# Reading a Nanobody's Interface with the SoxS Helices

An exposed methionine sits near the middle of this site, a greasy patch ringed by acidic and basic side chains. A binder has to cover the grease while finding sensible partners for the charges around it. The target is SoxS, a transcriptional regulator from Enterobacterales that switches on genes in the response to superoxide. The binder is a nanobody, a single antibody domain that makes contact mainly through three loops, CDR1, CDR2 and CDR3.

Every structure and every outcome here is a structure prediction model's opinion of the interface; nothing was measured in a lab.

Target sequence: MSHQQIVQTLIEWIDEHIDQPLNIDVVARKSGYSKWYLQRMFRQVMHQTLGDYIRQRRLSMAAVELRTTQRPIFDIAMDLGYVSQQTFSRVFRREFDRTPSDYRHQISA

Starting nanobody: DVQLVESGGGLVQPGGSLRLSCAASESIRNMFLLAWYRQGPGEQRELVAVIYSNGRLNYADSVKGRFTISRDNAKNMVYLLMSNLRPEDTAVYYCNRYFEEPWGQGTQVTVSS

Predicted complex (target, then binder):
Amino acid sequence: MSHQQIVQTLIEWIDEHIDQPLNIDVVARKSGYSKWYLQRMFRQVMHQTLGDYIRQRRLSMAAVELRTTQRPIFDIAMDLGYVSQQTFSRVFRREFDRTPSDYRHQISA
Amino acid sequence: DVQLVESGGGLVQPGGSLRLSCAASESIRNMFLLAWYRQGPGEQRELVAVIYSNGRLNYADSVKGRFTISRDNAKNMVYLLMSNLRPEDTAVYYCNRYFEEPWGQGTQVTVSS
Repeated sequence: MSHQQIVQTLIEWIDEHIDQPLNIDVVARKSGYSKWYLQRMFRQVMHQTLGDYIRQRRLSMAAVELRTTQRPIFDIAMDLGYVSQQTFSRVFRREFDRTPSDYRHQISA
Repeated sequence: DVQLVESGGGLVQPGGSLRLSCAASESIRNMFLLAWYRQGPGEQRELVAVIYSNGRLNYADSVKGRFTISRDNAKNMVYLLMSNLRPEDTAVYYCNRYFEEPWGQGTQVTVSS
């Protein structure tokens, strides 16, 4: 099985389980690969780390929450495992070019 | 280049129902999320409903309990079943992958007595 085929199978499993506690340790145990080998394959195929992939998927889910609910931004950040809303806002801005508040209110970047 | 074509819009009375369809030009199986948006007269486009590849759903508060999004991966179709329609649901409805542009033509839904 090629690295592309392995990574594609892994992506499908990650997306299926994105709602659950999921980190590189969990994915490594599921796949049977070491964390190092897994990251190497993932970088080769996807041009990003596995952690960045999961983060980007979860940030997309946060973006949906911001536009479909009035949940406090603090609660959205805590559900994603951030230690603070400030850290979440910085990471979100890097990905979406707007703060979570601006994104919620459809303010242009 | 994935194309998403909306259809099924029309004129409906308040309290009525309508089913919108979105046909994809490629397999939707591996698309992480698919969404319906709408844009009313003079309004910004707003997110209405989202379906994730794992089946998780999200709805705007204004449509919860009235709208149902679904996907059929075998047919490459996304649907929006709208019930108990209200005049404020009047809009052009668009189907898209969450971060994708450009937008399709959309399908007009008009709720009027």

Residues are numbered sequentially along each chain as shown, not by an antibody numbering scheme.

## The site and the starting pose

The methionine is the target's Met61. In the starting model, the binder's Phe32 (CDR1) lies against it and also touches the target's Asp15, Ile18 and Arg57. Tyr52 and Arg56, both in CDR2, reach Met61 too, and Arg56 forms a salt bridge with the target's Glu65. Nearby, the binder's Val50, Asn58 and Leu47 cover the target's Val64. In CDR3, Tyr98 sits over Ala63 and Val64, while Phe99 rests on Ser60 and Phe96.

Each variant below is compared with the parent, meaning the best design so far. A mutation is carried forward only when its variant becomes the new parent.

## Around Met61: CDR1 and the arm of CDR2

The variant F32L is predicted to bind far more weakly, so the starting design remains the parent. Phe32 had been touching the target's Asp15, Ile18, Arg57 and Met61, and with leucine the model no longer settles on a placement it trusts. Leucine is greasy but smaller and has no aromatic ring, so the loss may reflect a need for that flat, broad surface.

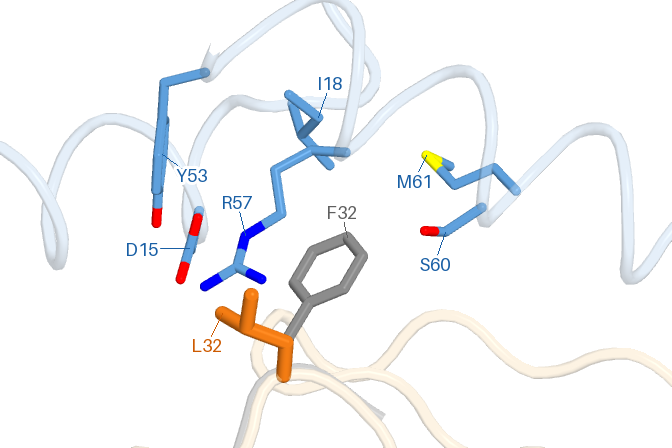
Close-up of F32L laid onto the parent's pose, with the old side chain in gray, the new one in orange and the target's Asp15, Ile18, Arg57 and Met61 among the residues in blue. Each close-up shows one of several predicted models, with close polar atoms joined by dashes; some don't hold up in repeat predictions, and the text doesn't count them.

F32H and N54S come together in the next variant, and predicted affinity falls steeply; the parent is unchanged. Histidine keeps a ring at position 32 but is smaller and more polar than phenylalanine, probably a poorer match for Met61. At position 54, in CDR2, the parent's asparagine rests on the target's Glu16, and serine is shorter. The model offers no dependable pose for the pair, and nothing here separates one mutation's effect from the other's.

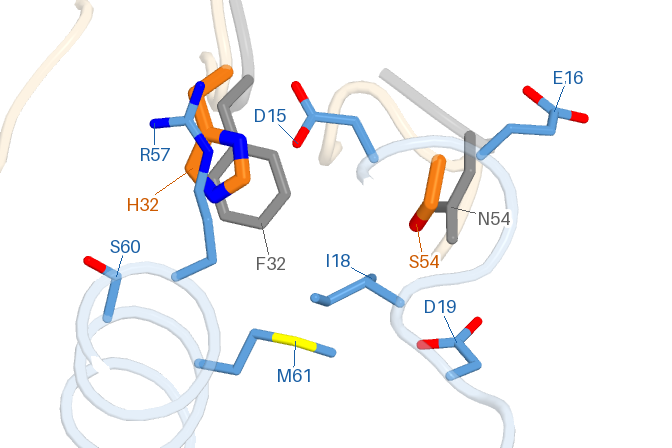
Close-up of F32H and N54S laid onto the parent's pose, with the target's Asp15, Glu16, Ile18 and Met61 among the residues drawn.

R56N ranks far lower than the parent, which stays in place. Arg56 lies along Met61 and pairs its positive charge with the target's Glu65. Asparagine is shorter and neutral, so it cannot form that salt bridge, and this is a likely reason the predicted complex loses its definition.

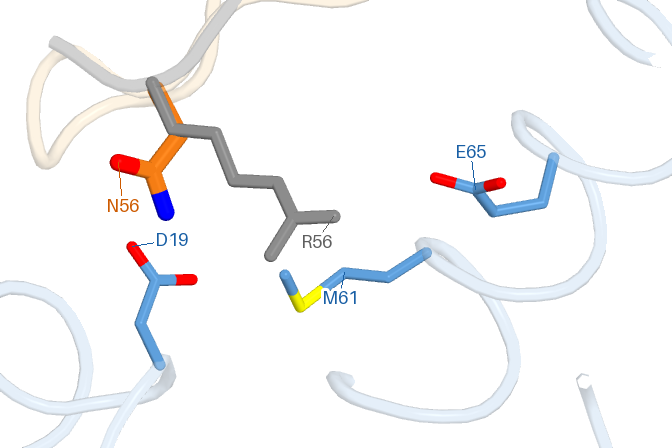
Close-up of R56N laid onto the parent's pose, with the target's Asp19, Met61 and Glu65 drawn.

The double variant L33T, V50G is predicted to be very harmful, and the parent is kept. Leu33, in CDR1, only grazes the target's Ser60 and Val64, whereas Val50 presses directly against Val64. Both mutations remove greasy bulk beside a greasy target residue, which may be why no reliable pose survives. How the damage divides between them is unknown.

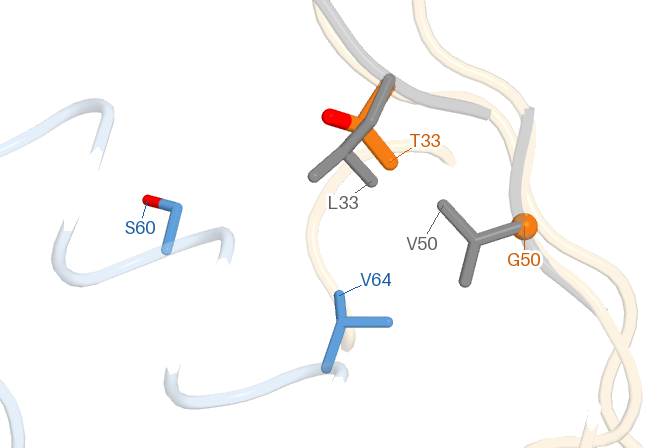
Close-up of L33T and V50G laid onto the parent's pose, with the target's Ser60 and Val64 drawn.

With F32W, predicted binding is much weaker, and the parent stands. Tryptophan is aromatic, like the phenylalanine it replaces, yet the model again has no firm placement for it over Asp15, Ile18, Arg57 and Met61. An aromatic ring alone is evidently not enough for the model; tryptophan's larger size is the probable obstacle.

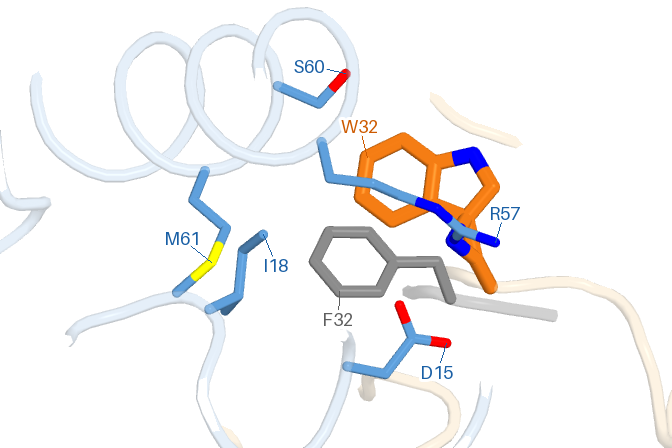
Close-up of F32W, with the target's Asp15, Ile18, Arg57, Ser60 and Met61 drawn.

F32M also ranks far below the parent, which does not change. Methionine is greasy and fairly long, but it has no ring, and the contacts of Phe32 are not recovered in any pose the model trusts. Set beside the leucine and tryptophan variants, this suggests that the spot calls for both an aromatic ring and a phenylalanine-like size.

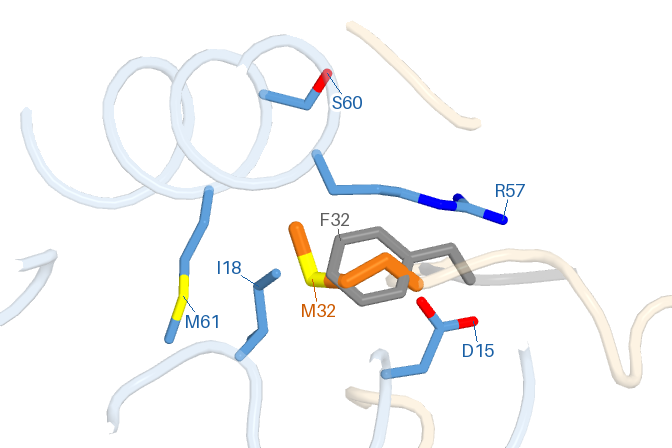
Close-up of F32M, with the target's Asp15, Ile18, Arg57, Ser60 and Met61 drawn.

## The CDR3 tip and the middle of the interface

F99I is predicted to bind more tightly, and it becomes the new parent. Phe99 had touched the target's Ser60 and Phe96; Ile99 keeps Ser60 and gives up Phe96. The neighboring Tyr98 also loses its contacts with Ala63 and Val64 and its hydrogen bond to the target's Tyr103. Fewer contacts and a better rank do not obviously go together, so the contacts leave this gain unexplained. A smaller greasy side chain may simply be easier to accommodate here.

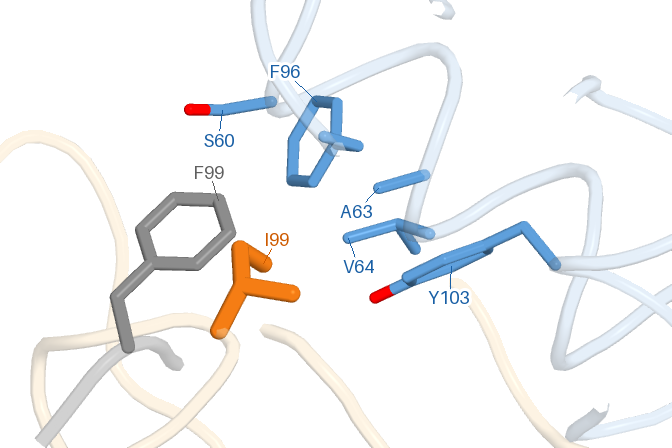
Close-up of F99I, with the target's Ser60, Ala63, Val64, Phe96 and Tyr103 drawn.

L33Y, made in that new parent, is predicted to be severely harmful, so the parent holds. Leu33 makes only light contact with the target's Ser60 and Val64, but it sits in the middle of the binding surface. Tyrosine is larger and carries a polar hydroxyl group, and the model loses confidence in the whole arrangement. Lack of room for the extra bulk is a reasonable guess.

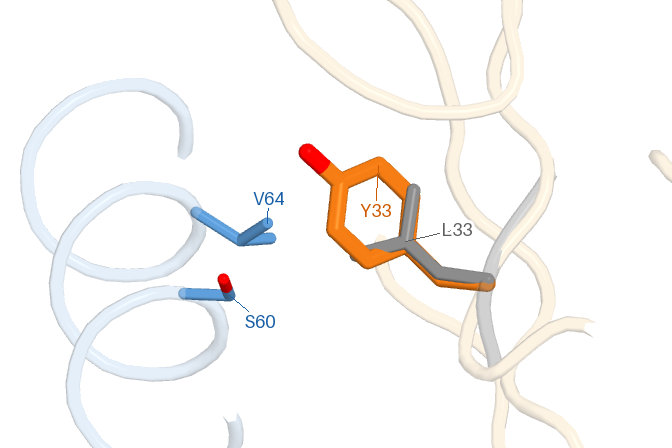
Close-up of L33Y laid onto the parent's pose, with the target's Ser60 and Val64 drawn.

## The far edge of CDR2

R29K and Y59V arrive together, and predicted binding is stronger; this variant becomes the parent. Position 29, in CDR1, has no steady target contact before or after, and the change keeps its positive charge. Position 59, in CDR2, only brushes the target's Thr68 with either side chain. The visible gains lie elsewhere: Asn54 now hydrogen-bonds to the target's Asp19, Ala60 sits against Thr68, and Asp61 pairs backbone to backbone with Thr68. The slimmer valine might help that edge come closer, but the two mutations were not tested apart.

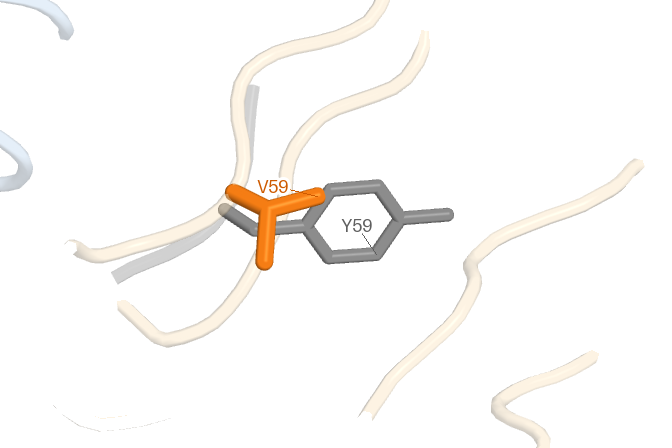
Close-up of Y59V, with no target residue close enough to be drawn.

N58Q plus V59Y ranks lower than the parent, which is retained. The second mutation restores the tyrosine that the starting design had at position 59. Asn58 had touched the target's Val64 and hydrogen-bonded to Glu65; Gln58 still touches Val64 but bonds to Thr68 instead. Contacts also disappear farther away: Asn30 leaves Glu12, Asn54 loses its bond to Asp19, and Arg56 moves off Met61. The longer glutamine may disturb the local fit, though the returning tyrosine could share the blame.

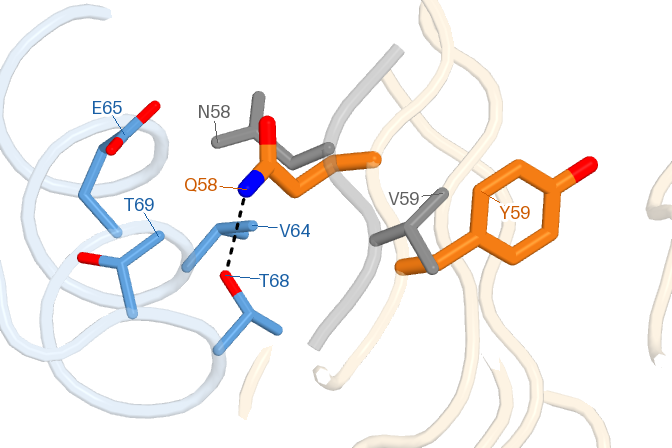
Close-up of N58Q and V59Y, with the target's Val64, Glu65, Thr68 and Thr69 drawn.

N54R is predicted to bind far more weakly, leaving the parent as it was. Asn54 had rested on the target's Glu16, with hydrogen bonds to that residue's backbone and to Asp19. Arginine's positive charge looks attractive beside Asp15, Glu16 and Asp19, yet the model finds no pose it can stand behind. Charge alone would suggest the opposite result, so the cause stays open.

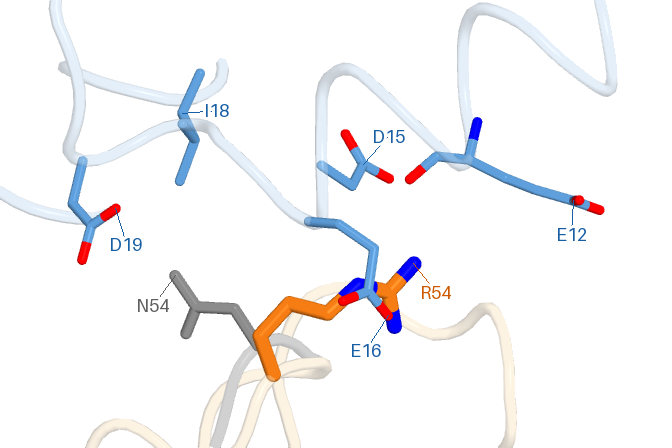
Close-up of N54R laid onto the parent's pose, with the target's Glu12, Asp15, Glu16, Ile18 and Asp19 drawn.

## Phe32 again, and the acid of CDR3

F32L is tried once more, now in the improved parent, and predicted affinity again drops sharply; the parent remains. Phe32 was making the same contacts as in the starting design, with Asp15, Ile18, Arg57 and Met61. The mutations gathered since then do not rescue leucine, which fits the idea that a smaller side chain without a ring covers this patch poorly.

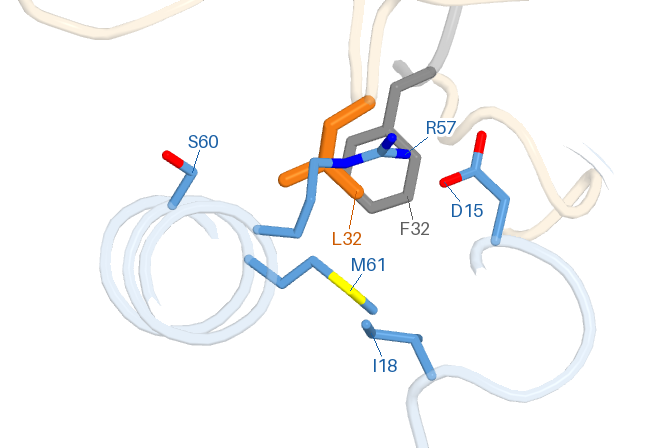
Close-up of F32L in the later parent, with the target's Asp15, Ile18, Arg57, Ser60 and Met61 drawn.

E100Y is predicted to be essentially harmless, ranking about level with the parent, but it is not carried forward. Glu100, in CDR3, had formed salt bridges with the target's Arg67 and Arg98 and a hydrogen bond to Tyr103. Tyr100 has no steady contact with the target at all. Losing so much at so little cost suggests that these charge pairs, perhaps exposed to water, add little in the model's view.

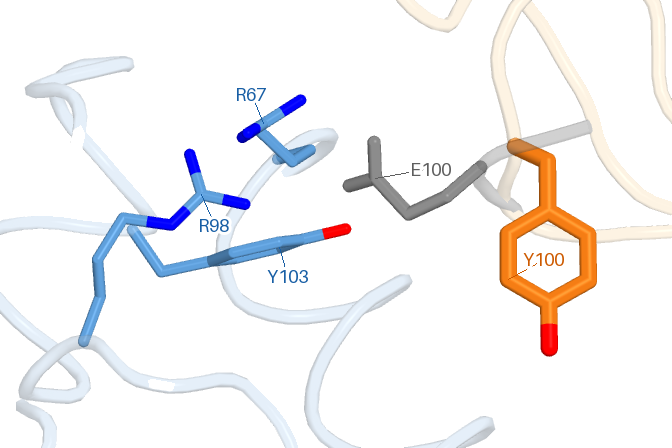
Close-up of E100Y, with the target's Arg67, Arg98 and Tyr103 drawn.

## The CDR2 tip, facing Asp15 and Glu16

Y52R ranks far lower, and the parent stays, even though the new residue is rich in contacts. Tyr52 simply rested on the target's Met61. Arg52 still touches Met61, and its side chain adds hydrogen bonds to the backbone of Asp15 and Glu16 and a salt bridge with Asp19. Yet the whole pose shifts: Leu47 comes away from Val64, Gln44 from Gln106 and Asn54 from Glu16. Exchanging an aromatic ring for a charged chain apparently costs more than the new polar contacts return.

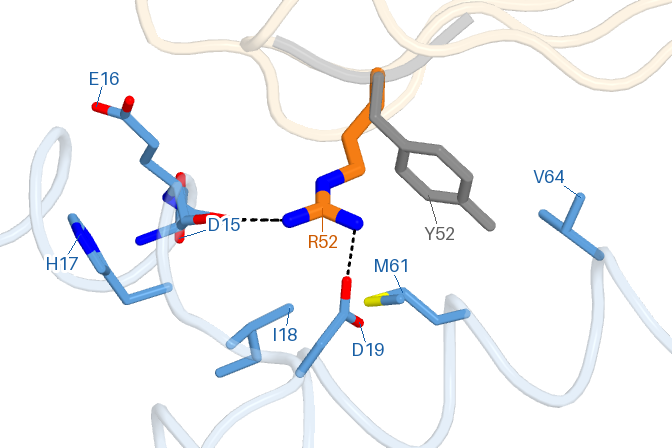
Close-up of Y52R, with the target's Asp15, Glu16, Asp19, Met61 and Val64 among the residues drawn.

N54F is predicted to bind more tightly and becomes the parent. Asn54's hydrogen bonds to the Glu16 backbone and to Asp19 are gone. In their place, Phe54 spreads over the target's Asp15, Glu16 and Ile18. Two contacts elsewhere are lost, Asn30 with Glu12 and Arg56 with Met61. Greasy cover over Ile18 is a likely source of the gain, and it seems to outweigh the lost polar bonds.

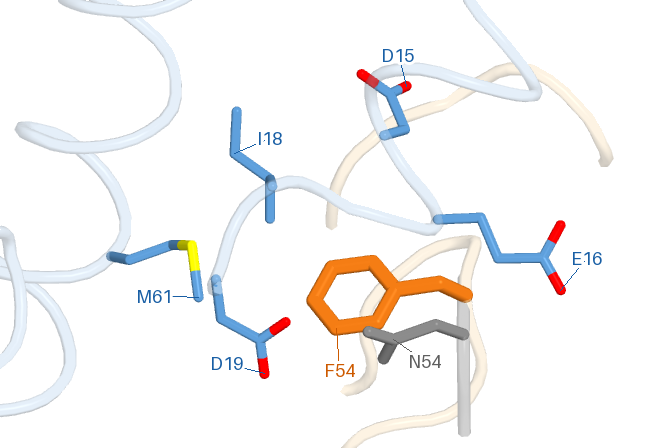
Close-up of N54F, with the target's Asp15, Glu16, Ile18, Asp19 and Met61 drawn.

For S53G, predicted binding is much weaker, and the parent is kept. Ser53 grazes the target's Asp15, and glycine, with no side chain to offer, has no steady contact. The neighboring Phe54 also comes off Asp15, and Glu100 comes off Tyr103. These are small losses beside so large a drop, and the contacts do not account for it.

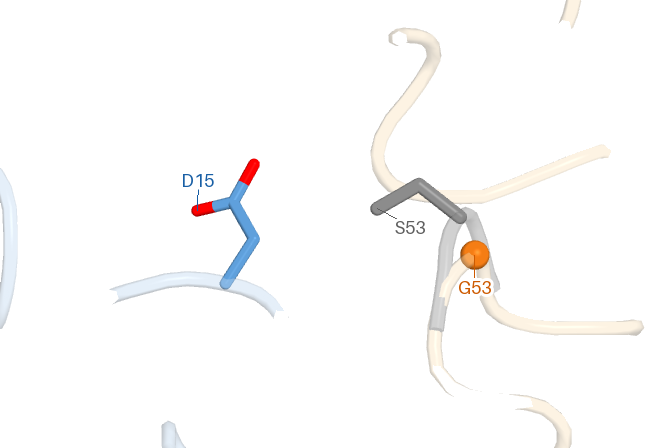
Close-up of S53G, with the target's Asp15 drawn.

N30D and S53R together rank lower than the parent, which does not change. Asp30 brings a negative charge close to the target's Glu12, an expected repulsion. Arg53 does the reverse, forming salt bridges with Glu12 and Asp15. Phe54 meanwhile leaves Asp15 and touches Asp19 and Met61. The new salt bridges do not lift the pair above the parent, and which mutation weighs it down cannot be told.

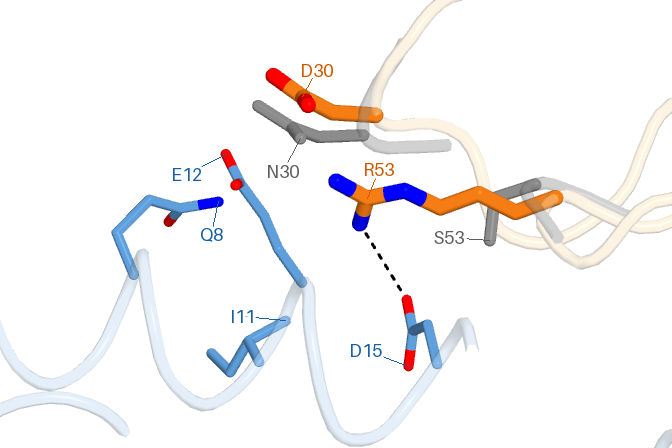
Close-up of S53R and N30D, with the target's Gln8, Ile11, Glu12 and Asp15 drawn.

Y52M and S53D, combined in one variant, are predicted to be very harmful, so the parent holds its place. Met52 is greasy but lacks the ring that Tyr52 laid on the target's Met61. Asp53 places a negative charge near the target's Asp15, where like charges should repel. Either change could contribute to the loss of a trustworthy pose, and the variant does not say which matters more.

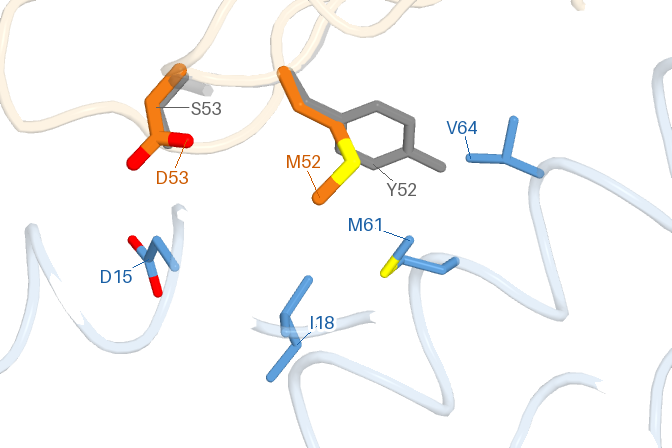
Close-up of Y52M and S53D laid onto the parent's pose, with the target's Asp15, Ile18, Met61 and Val64 drawn.

N30R leaves predicted affinity about where it was, and the parent is retained. Asn30 only skims the target's Gln8 and Glu12, while Arg30 forms a salt bridge with Glu12. Around it, Tyr52 gains Val64 and Phe54 gains Met61, but Phe54 loses Asp15, Ile99 loses Val64 and Glu100 loses Tyr103. Gains and losses appear to cancel.

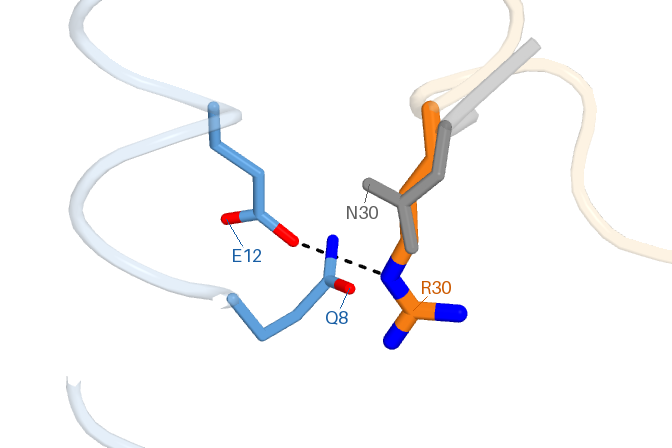
Close-up of N30R, with the target's Gln8 and Glu12 drawn.

That leaves the N54F variant as the overall best. It carries R29K, N54F, Y59V and F99I, and it ranks far better than the starting design, with a confidently predicted interface.

Final nanobody: DVQLVESGGGLVQPGGSLRLSCAASESIKNMFLLAWYRQGPGEQRELVAVIYSFGRLNVADSVKGRFTISRDNAKNMVYLLMSNLRPEDTAVYYCNRYIEEPWGQGTQVTVSS

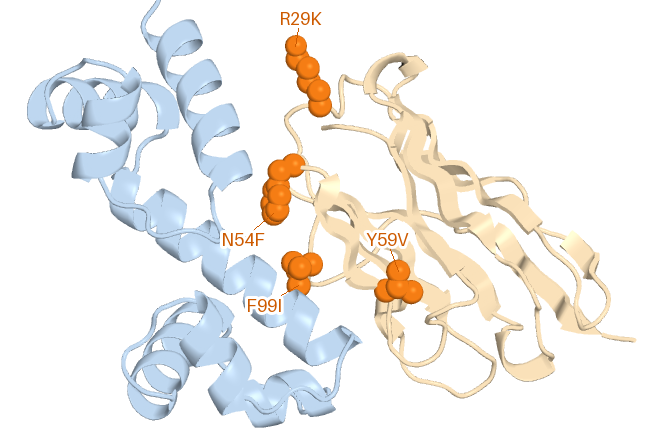
The whole final complex, with the target in pale blue, the binder in pale orange and the side chains that differ from the start shown as orange spheres.

## What this target wants from a binder

The predictions favor a greasy, aromatic center. Position 32 is the strictest: phenylalanine covers Met61, Ile18 and the neighboring Arg57, while leucine, methionine and tryptophan each fail alone. Histidine fails too, though only alongside N54S. Tyr52 is best kept as well, since arginine is far worse and methionine did badly in company with S53D.

Position 54 favors phenylalanine, which spreads over Ile18 between Asp15 and Glu16. Arginine there fares badly despite the acidic surroundings. At position 99, isoleucine is preferred to phenylalanine, for reasons the contacts leave unclear. Leu33 should probably stay, because tyrosine is poorly tolerated; the threonine result is clouded by V50G.

Charge matters most at position 56, where arginine meets Glu65 and, in the final model, Asp19 as well. Ser53 is sensitive: glycine is very costly, and the arginine and aspartate variants also rank lower, each with a second mutation present. Asn58 with Val59 is favored over glutamine with tyrosine, but only as a pair.

The rim is more forgiving. Glu100 can become tyrosine, and Asn30 can become arginine, with little predicted effect either way.

The main thing to avoid is trading the greasy core for polar contacts. Y52R gains several and still falls far behind, so a longer list of hydrogen bonds and salt bridges is weak evidence of a better design here.